Q: A tyrosine on a target helix, met by both CDR2 and CDR3 of a nanobody, marks this site on a macro domain-containing protein from Clostridium sp.

The target is: MTEMDLIMDEYLQEHFVNNPERSFKRYVEHRINDLIMSGEFEHPYNIYKRGNIDRRVHSKLKKVGDRYRPTKAIALAYCIALGLTEEEAEDLLYLAGYHFEDACLNDQIVKCCLEQQVYSASVVNTYIYRFSEVYGMKPTLVGSFPREA

The starting nanobody is: QVKLEESGGGLVQAGGSLRLSCAASERTFDIAEMAWFRQAPGAEREFVAVILTIVDYPYYADSVKGRFTISRDNAKVTVYLQMNNLKREDTAVYFCAVSDQVNPIDDSDLYDYWGQGTQVTVSS

This is the structural model for those sequences.
């Protein structure tokens, strides 16, 4: 074992293993609990439904745990489902390894919808269809679908 | 639950027109989209047209764009497909489908509710 191997192991213990970091899963689960405890929602199903989130996607999130990394379409769907502000959505996207891109049509549509407190993946996806056609693009929807779980 | 009944199929000469109807009844949920798919013998089911009901926004497969028009009645319970300038390759069984969410249009597996289908045959 080289001196560099020992240095690297000690570095990773401090900065990777023992780093108390928020995760996509923990953020999602805490927010769902808050929505239920506040009385805003009676069941988590209603939260998933407004974001077009299949229960198998949520089961995968629970199974994989803190290292779960969704597709961007799924991450955006959670932003909508959880009723996030644009700032909260940026934070959740970063936990999944994404960000809103200025030159991305879908990202701008989602940002506008969050700003207007439109928390429906069906509405968001309707605008994605409309404006993808206006700009000559194929629509890429937000949500979880059986092939993407 | 929803019950879907298609009508309007039949035999027509190439260049002709047909109008398909699909009536949705016994509905227990808000419909987010109403779509038409078609399936020729030995082929996979393919997307034709959809109307996204929030603003009645129509969207079409490239193969039918400009020839087909999807619309809904005033009571919002029946969807129509006006098929003009029909070609032999339009011959298929046409199916009406609905969903309570907006789906990717080229994935028929995501639609939970389907009609029985109506045959359209285009002769030369």
């Amino acid at each position: 074992m080289t001196e560099m191997d020992l240095i690297m192991d000690e570095y990773l213990q401090e900065h990777f293993v023992n780093n108390p970091e928020r995760s996509f899963k923990r953020y999602v689960e805490h927010r769902i609990n808050d929505l239920i405890m506040s009385g805003e929602f009676e069941h988590p199903y209603n939260i998933y439904k407004r974001g077009n989130i299949d229960r198998r996607v949520h089961s995968k999130l629970k199974k994989v745990g803190d290292r779960y990394r969704p597709t961007k379409a799924i991450a955006l769907a959670y932003c909508i489902a959880l009723g996030l502000t644009e700032e909260e959505a940026e934070d959740l996207l970063y936990l999944a390894g994404y960000h809103f891109e200025d030159a991305c049509l879908n990202d701008q549509i989602v940002k506008c919808c969050l700003e207007q407190q439109v928390y429906s993946a069906s509405v968001v996806n309707t605008y994605i269809y409309r404006f993808s056609e206006v700009y000559g693009m194929k629509p890429t929807l937000v949500g979880s679908f059986p092939r993407e779980a | 639950q929803v019950k879907l009944e298609e009508s309007g199929g039949g035999l027509v000469q190439a260049g002709g027109s047909l109008r398909l109807s699909c009536a949705a009844s016994e509905r227990t949920f808000d419909i987010a989209e109403m779509a038409w798919f078609r399936q020729a013998p030995g082929a996979e089911r393919e997307f034709v047209a959809v109307i996204l009901t929030i603003v009645d926004y129509p969207y079409y497969a490239d193969s039918v764009k400009g020839r087909f028009t999807i619309s809904r009645d005033n009571a919002k319970v029946t969807v129509y497909l006006q098929m003009n300038n029909l070609k032999r390759e339009d011959t298929a069984v046409y199916f009406c489908a609905v969903s309570d969410q907006v789906n990717p249009i080229d994935d028929s597996d995501l639609y939970d509710y389907w009609g029985q289908g109506t045959q359209v045959t285009v002769s030369s």

How should I read what follows?

A: Every structure and binding outcome here is computed, not measured. Numbering runs sequentially along each chain, not by an antibody scheme, which makes that tyrosine Y129. Each swap changes the binder and is judged against the incumbent, the best design so far.

Q: What's the predicted effect of Y57H on binding?

A: Negative. In CDR2, Y57 rests against target R130 and hydrogen-bonds to target E133. The histidine design has no reliable pose, but its shorter ring may struggle to reach both.

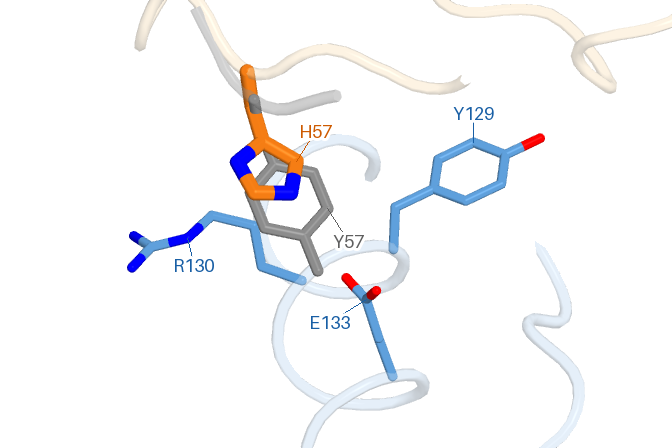
Y57H near target Y129, R130 and E133, with the old side chain gray, the new one orange and target residues blue. Here and below, any dashes link polar atoms that lie close in one sampled model; the text counts only contacts that most of the models share.

Q: Is it true that Y57N would leave binding unaffected?

A: No, predicted binding drops, and the pose is again uncertain. Asparagine can hydrogen-bond, but probably lacks the reach for target E133 and the broad face for target R130.

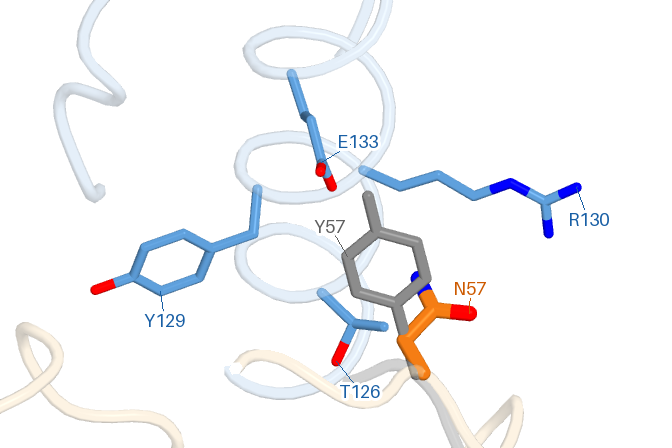
Y57N beside target T126, Y129, R130 and E133.

Q: Does A32G do anything to binding at all?

A: Yes, it greatly weakens predicted binding. A32 in CDR1 only grazes target S122, which hardly explains so large a loss. The design cannot be placed with confidence; perhaps glycine loosens the loop.

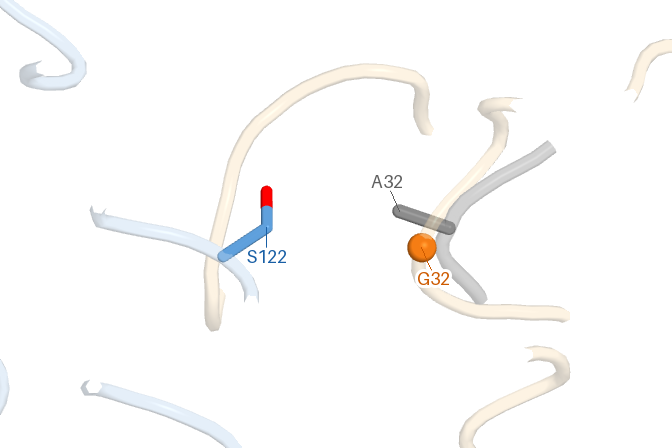
A32G overlaid on the earlier design's pose, with target S122.

Q: Imagine a design differing from the incumbent only by L110V. How would its affinity compare?

A: Predicted affinity is roughly unchanged, so the incumbent stays. L110 in CDR3 lies against target F145 and P146. Valine keeps only the proline contact, while binder Y57 gains contact with target Y129.

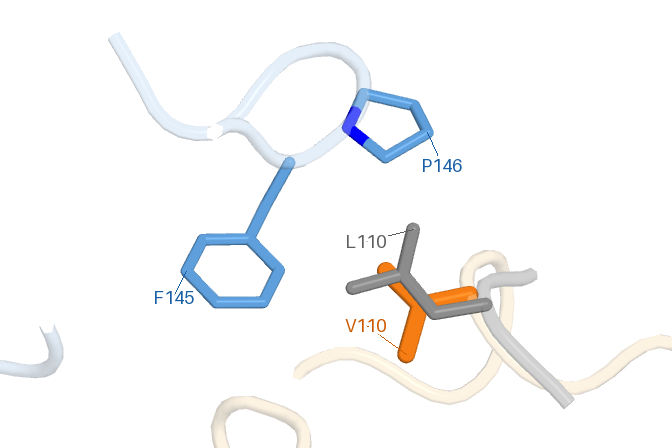
L110V with target F145 and P146.

Q: Assume Y59S is introduced. Is binding predicted to drop?

A: Yes, it is. Y59 in CDR2 leans on target Y129 and E133. Serine leaves the pose unresolved and is presumably too small to cover that surface.

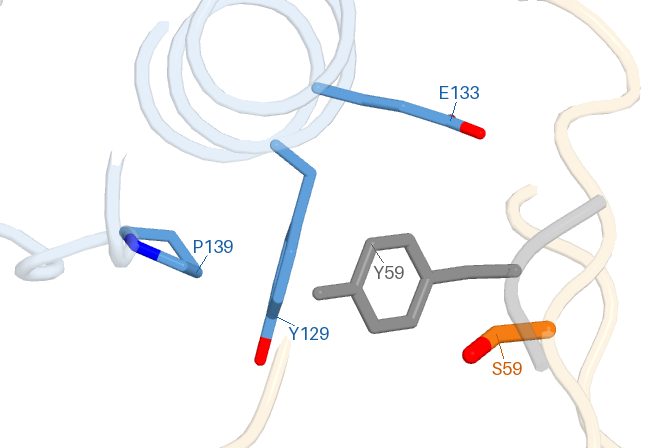
Y59S near target Y129, E133 and P139.

Q: Does V102S sacrifice binding strength?

A: Yes, a great deal, by prediction. V102 in CDR3 nestles against S122, N125 and Y129 along the target helix. No dependable pose emerges with serine, which suggests this spot needs nonpolar bulk.

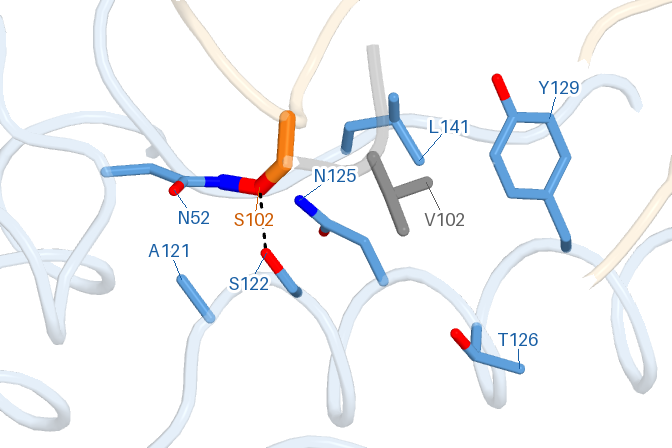
V102S among target residues including S122, N125 and Y129.

Q: What's the predicted effect of Q101Y, in brief?

A: Strongly negative. Q101 in CDR3 sits against target loop residue N52. The tyrosine design's placement is uncertain, but a rigid ring may not fit where a flexible amide does.

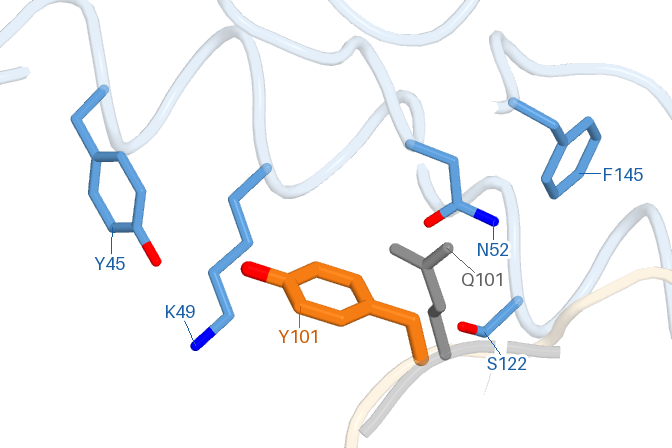
Q101Y overlaid on the earlier design's pose, near target K49, N52 and S122.

Q: Would N103D leave binding unaffected?

A: No, predicted binding rises sharply, and this design becomes the incumbent. The CDR3 residue keeps its backbone hydrogen bond to target Y129 and now also touches target F145. Aspartate has nearly asparagine's shape, so its charge may help seat the loop, though the contacts explain the gain only partly.

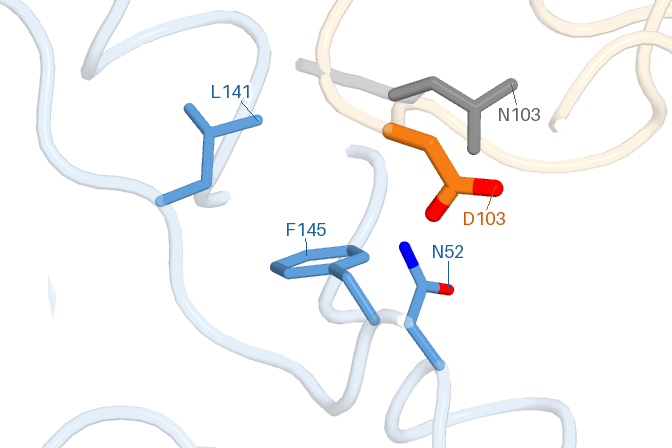
N103D with target N52, L141 and F145.

Q: With D103 in place, does Y59R do anything to binding?

A: Yes, it weakens modelled binding severely. Arginine still meets target Y129 and trades packing against target E133 for a salt bridge. Elsewhere, binder Q101 gains a hydrogen bond to target S122, while binder V102 loses its backbone bond to target N52. The charge pair apparently cannot replace the aromatic ring.

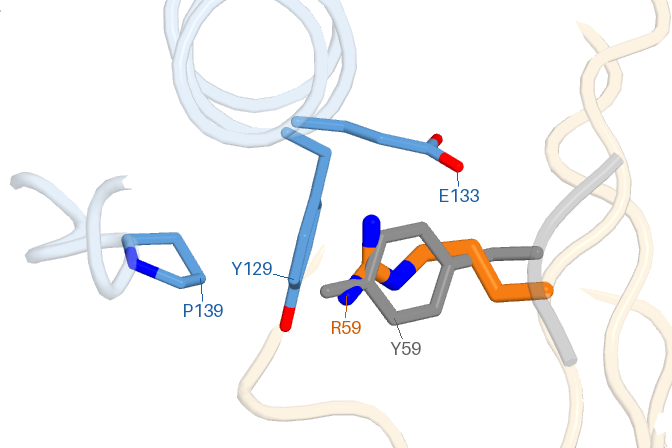
Y59R beside target Y129, E133 and P139.

Q: Picture the incumbent with only L110A changed. How does affinity compare?

A: It is predicted to be lower. Leucine presses on target P146 in the incumbent, whereas alanine scarcely reaches it. Since valine is tolerated in the starting design, the position seems to need enough hydrocarbon to meet the proline.

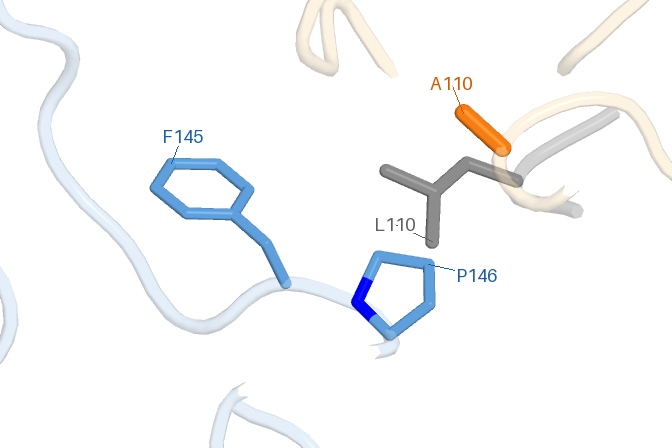
L110A with target F145 and P146.

Q: Suppose Y57I is introduced. Is binding expected to fall?

A: Yes, it is. Isoleucine keeps the contact with target R130 but cannot hydrogen-bond to target E133. Binder Y59 gains a hydrogen bond to the backbone of target R130, seemingly too little compensation.

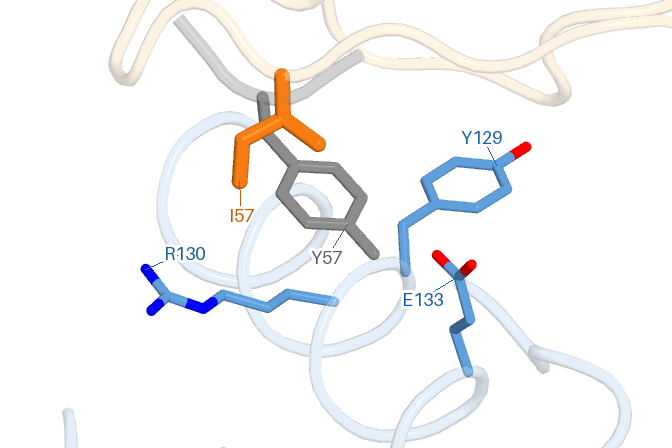
Y57I near target Y129, R130 and E133.

Q: Does Q101F cost binding strength?

A: Yes, the predicted cost is large. In this incumbent, Q101 touches target N52 and hydrogen-bonds to the backbone of target K49. Phenylalanine yields no trustworthy pose; its ring cannot make that bond and may crowd the site.

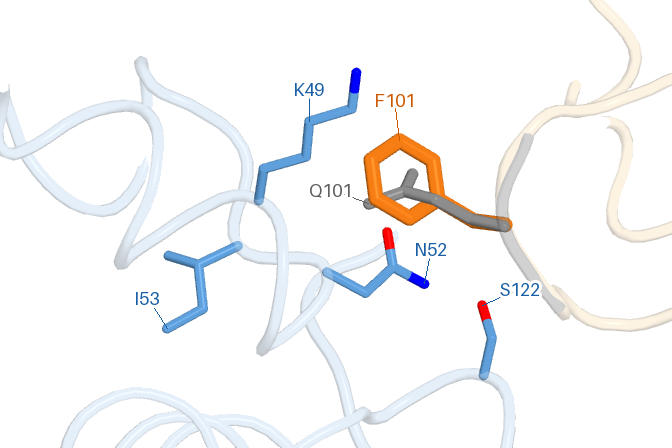
Q101F with target K49, N52, I53 and S122.

Q: What's the computed effect of V55I on binding?

A: Positive, so the swap joins N103D in the incumbent. V55 in CDR2 only brushes target T126 and Y127, while isoleucine settles against both. Its extra carbon probably fills a small gap beside the helix.

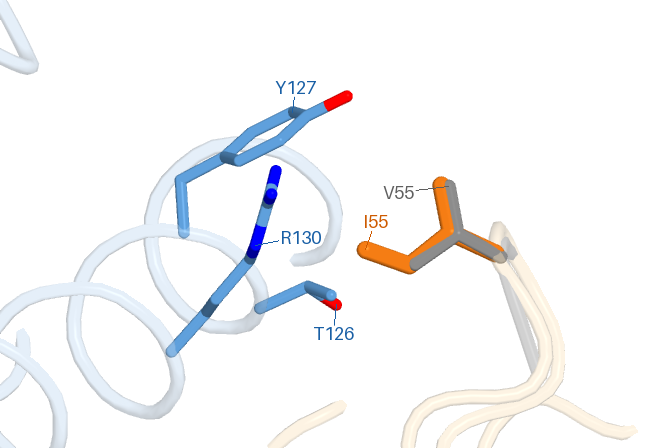
V55I beside target T126, Y127 and R130.

Q: Is it true that Y57I would leave this new incumbent's binding unaffected?

A: No, predicted binding drops, this time steeply. Again the contact with target R130 survives and the hydrogen bond to target E133 goes, suggesting that nonpolar packing alone is insufficient here.

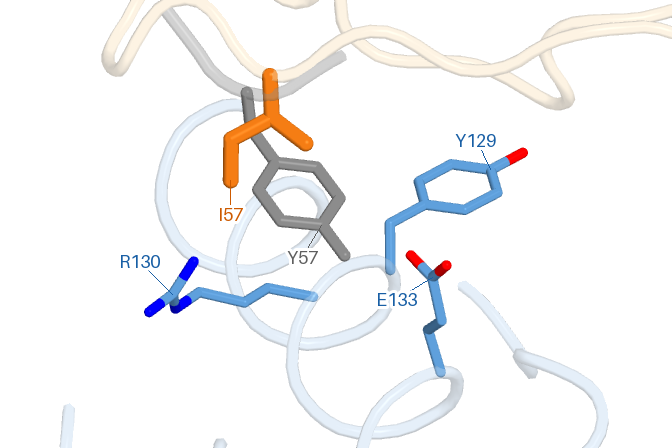
Y57I with target Y129, R130 and E133.

Q: Does E33M change binding at all?

A: Yes, it strengthens predicted binding and is carried forward. Neither side chain at this CDR1 position makes lasting contact with the target, so contacts don't explain the gain. Removing a charge might help the binder's own loops settle.

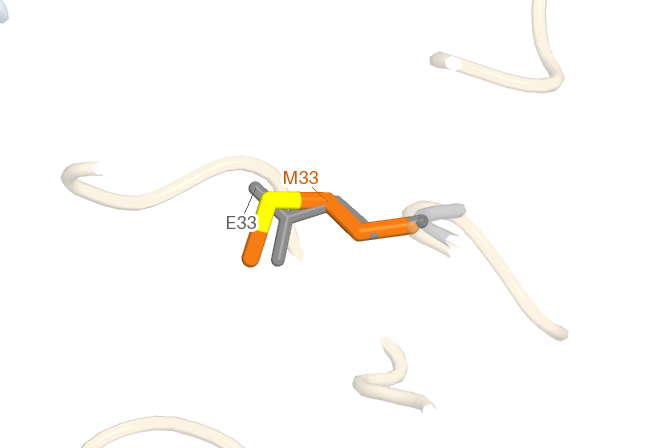
E33M, with no target residue close enough to be drawn.

Q: Imagine adding only Q101W. How would affinity compare?

A: It is predicted to be much lower. Tryptophan still touches target N52, binder D103 gains a backbone hydrogen bond to target Y129, and binder D109 gains a salt bridge to target R147. However, binder D100 loses its salt bridge to target K49, and binder V102 its backbone bond to target S122. The bulky ring probably shifts CDR3.

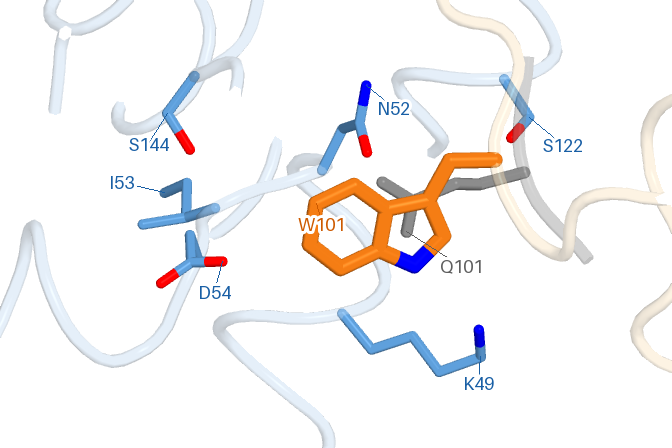
Q101W among target residues including K49, N52 and S122.

Q: Which design is best overall?

A: The one carrying E33M, V55I and N103D, which is predicted to bind far better than the start and has a confidently modelled interface.

Its sequence is: QVKLEESGGGLVQAGGSLRLSCAASERTFDIAMMAWFRQAPGAEREFVAVILTIIDYPYYADSVKGRFTISRDNAKVTVYLQMNNLKREDTAVYFCAVSDQVDPIDDSDLYDYWGQGTQVTVSS

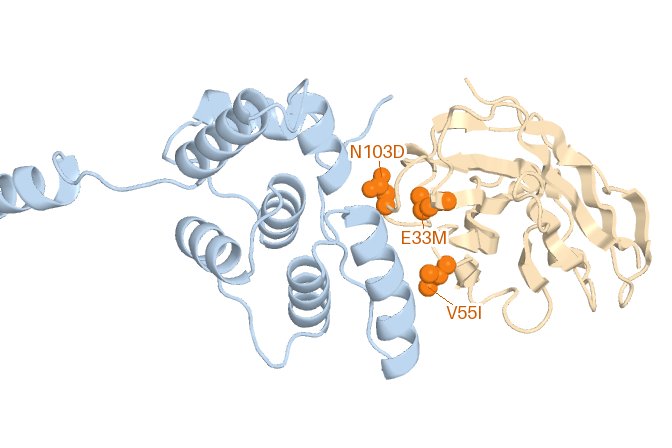
The whole final complex, with the target pale blue, the binder pale orange and the side chains changed by E33M, V55I and N103D as orange spheres.

Q: What does this target want from a binder?

A: The predictions favor close nonpolar packing along the helix around target Y129, supplied by binder L52, I54, I55, V102 and I105, with backbone hydrogen bonds from the last two. They favor tyrosines at binder positions 57 and 59, the first spanning target R130 and E133, the second covering target Y129 and E133.

On the target loop bearing L141, F145 and P146, the best design places binder D103, P104 and L110, with aspartate preferred to asparagine at 103. Binder D100 and framework K65 form salt bridges with target K49 and E133 respectively, though no swap tests them. Away from direct contact, methionine is favored over glutamate at binder position 33.

In the binder, the predictions argue against aromatic rings replacing Q101, glycine at 32, serine at 102, alanine at 110, and giving up either Y57 or Y59, even when arginine at 59 offers a salt bridge.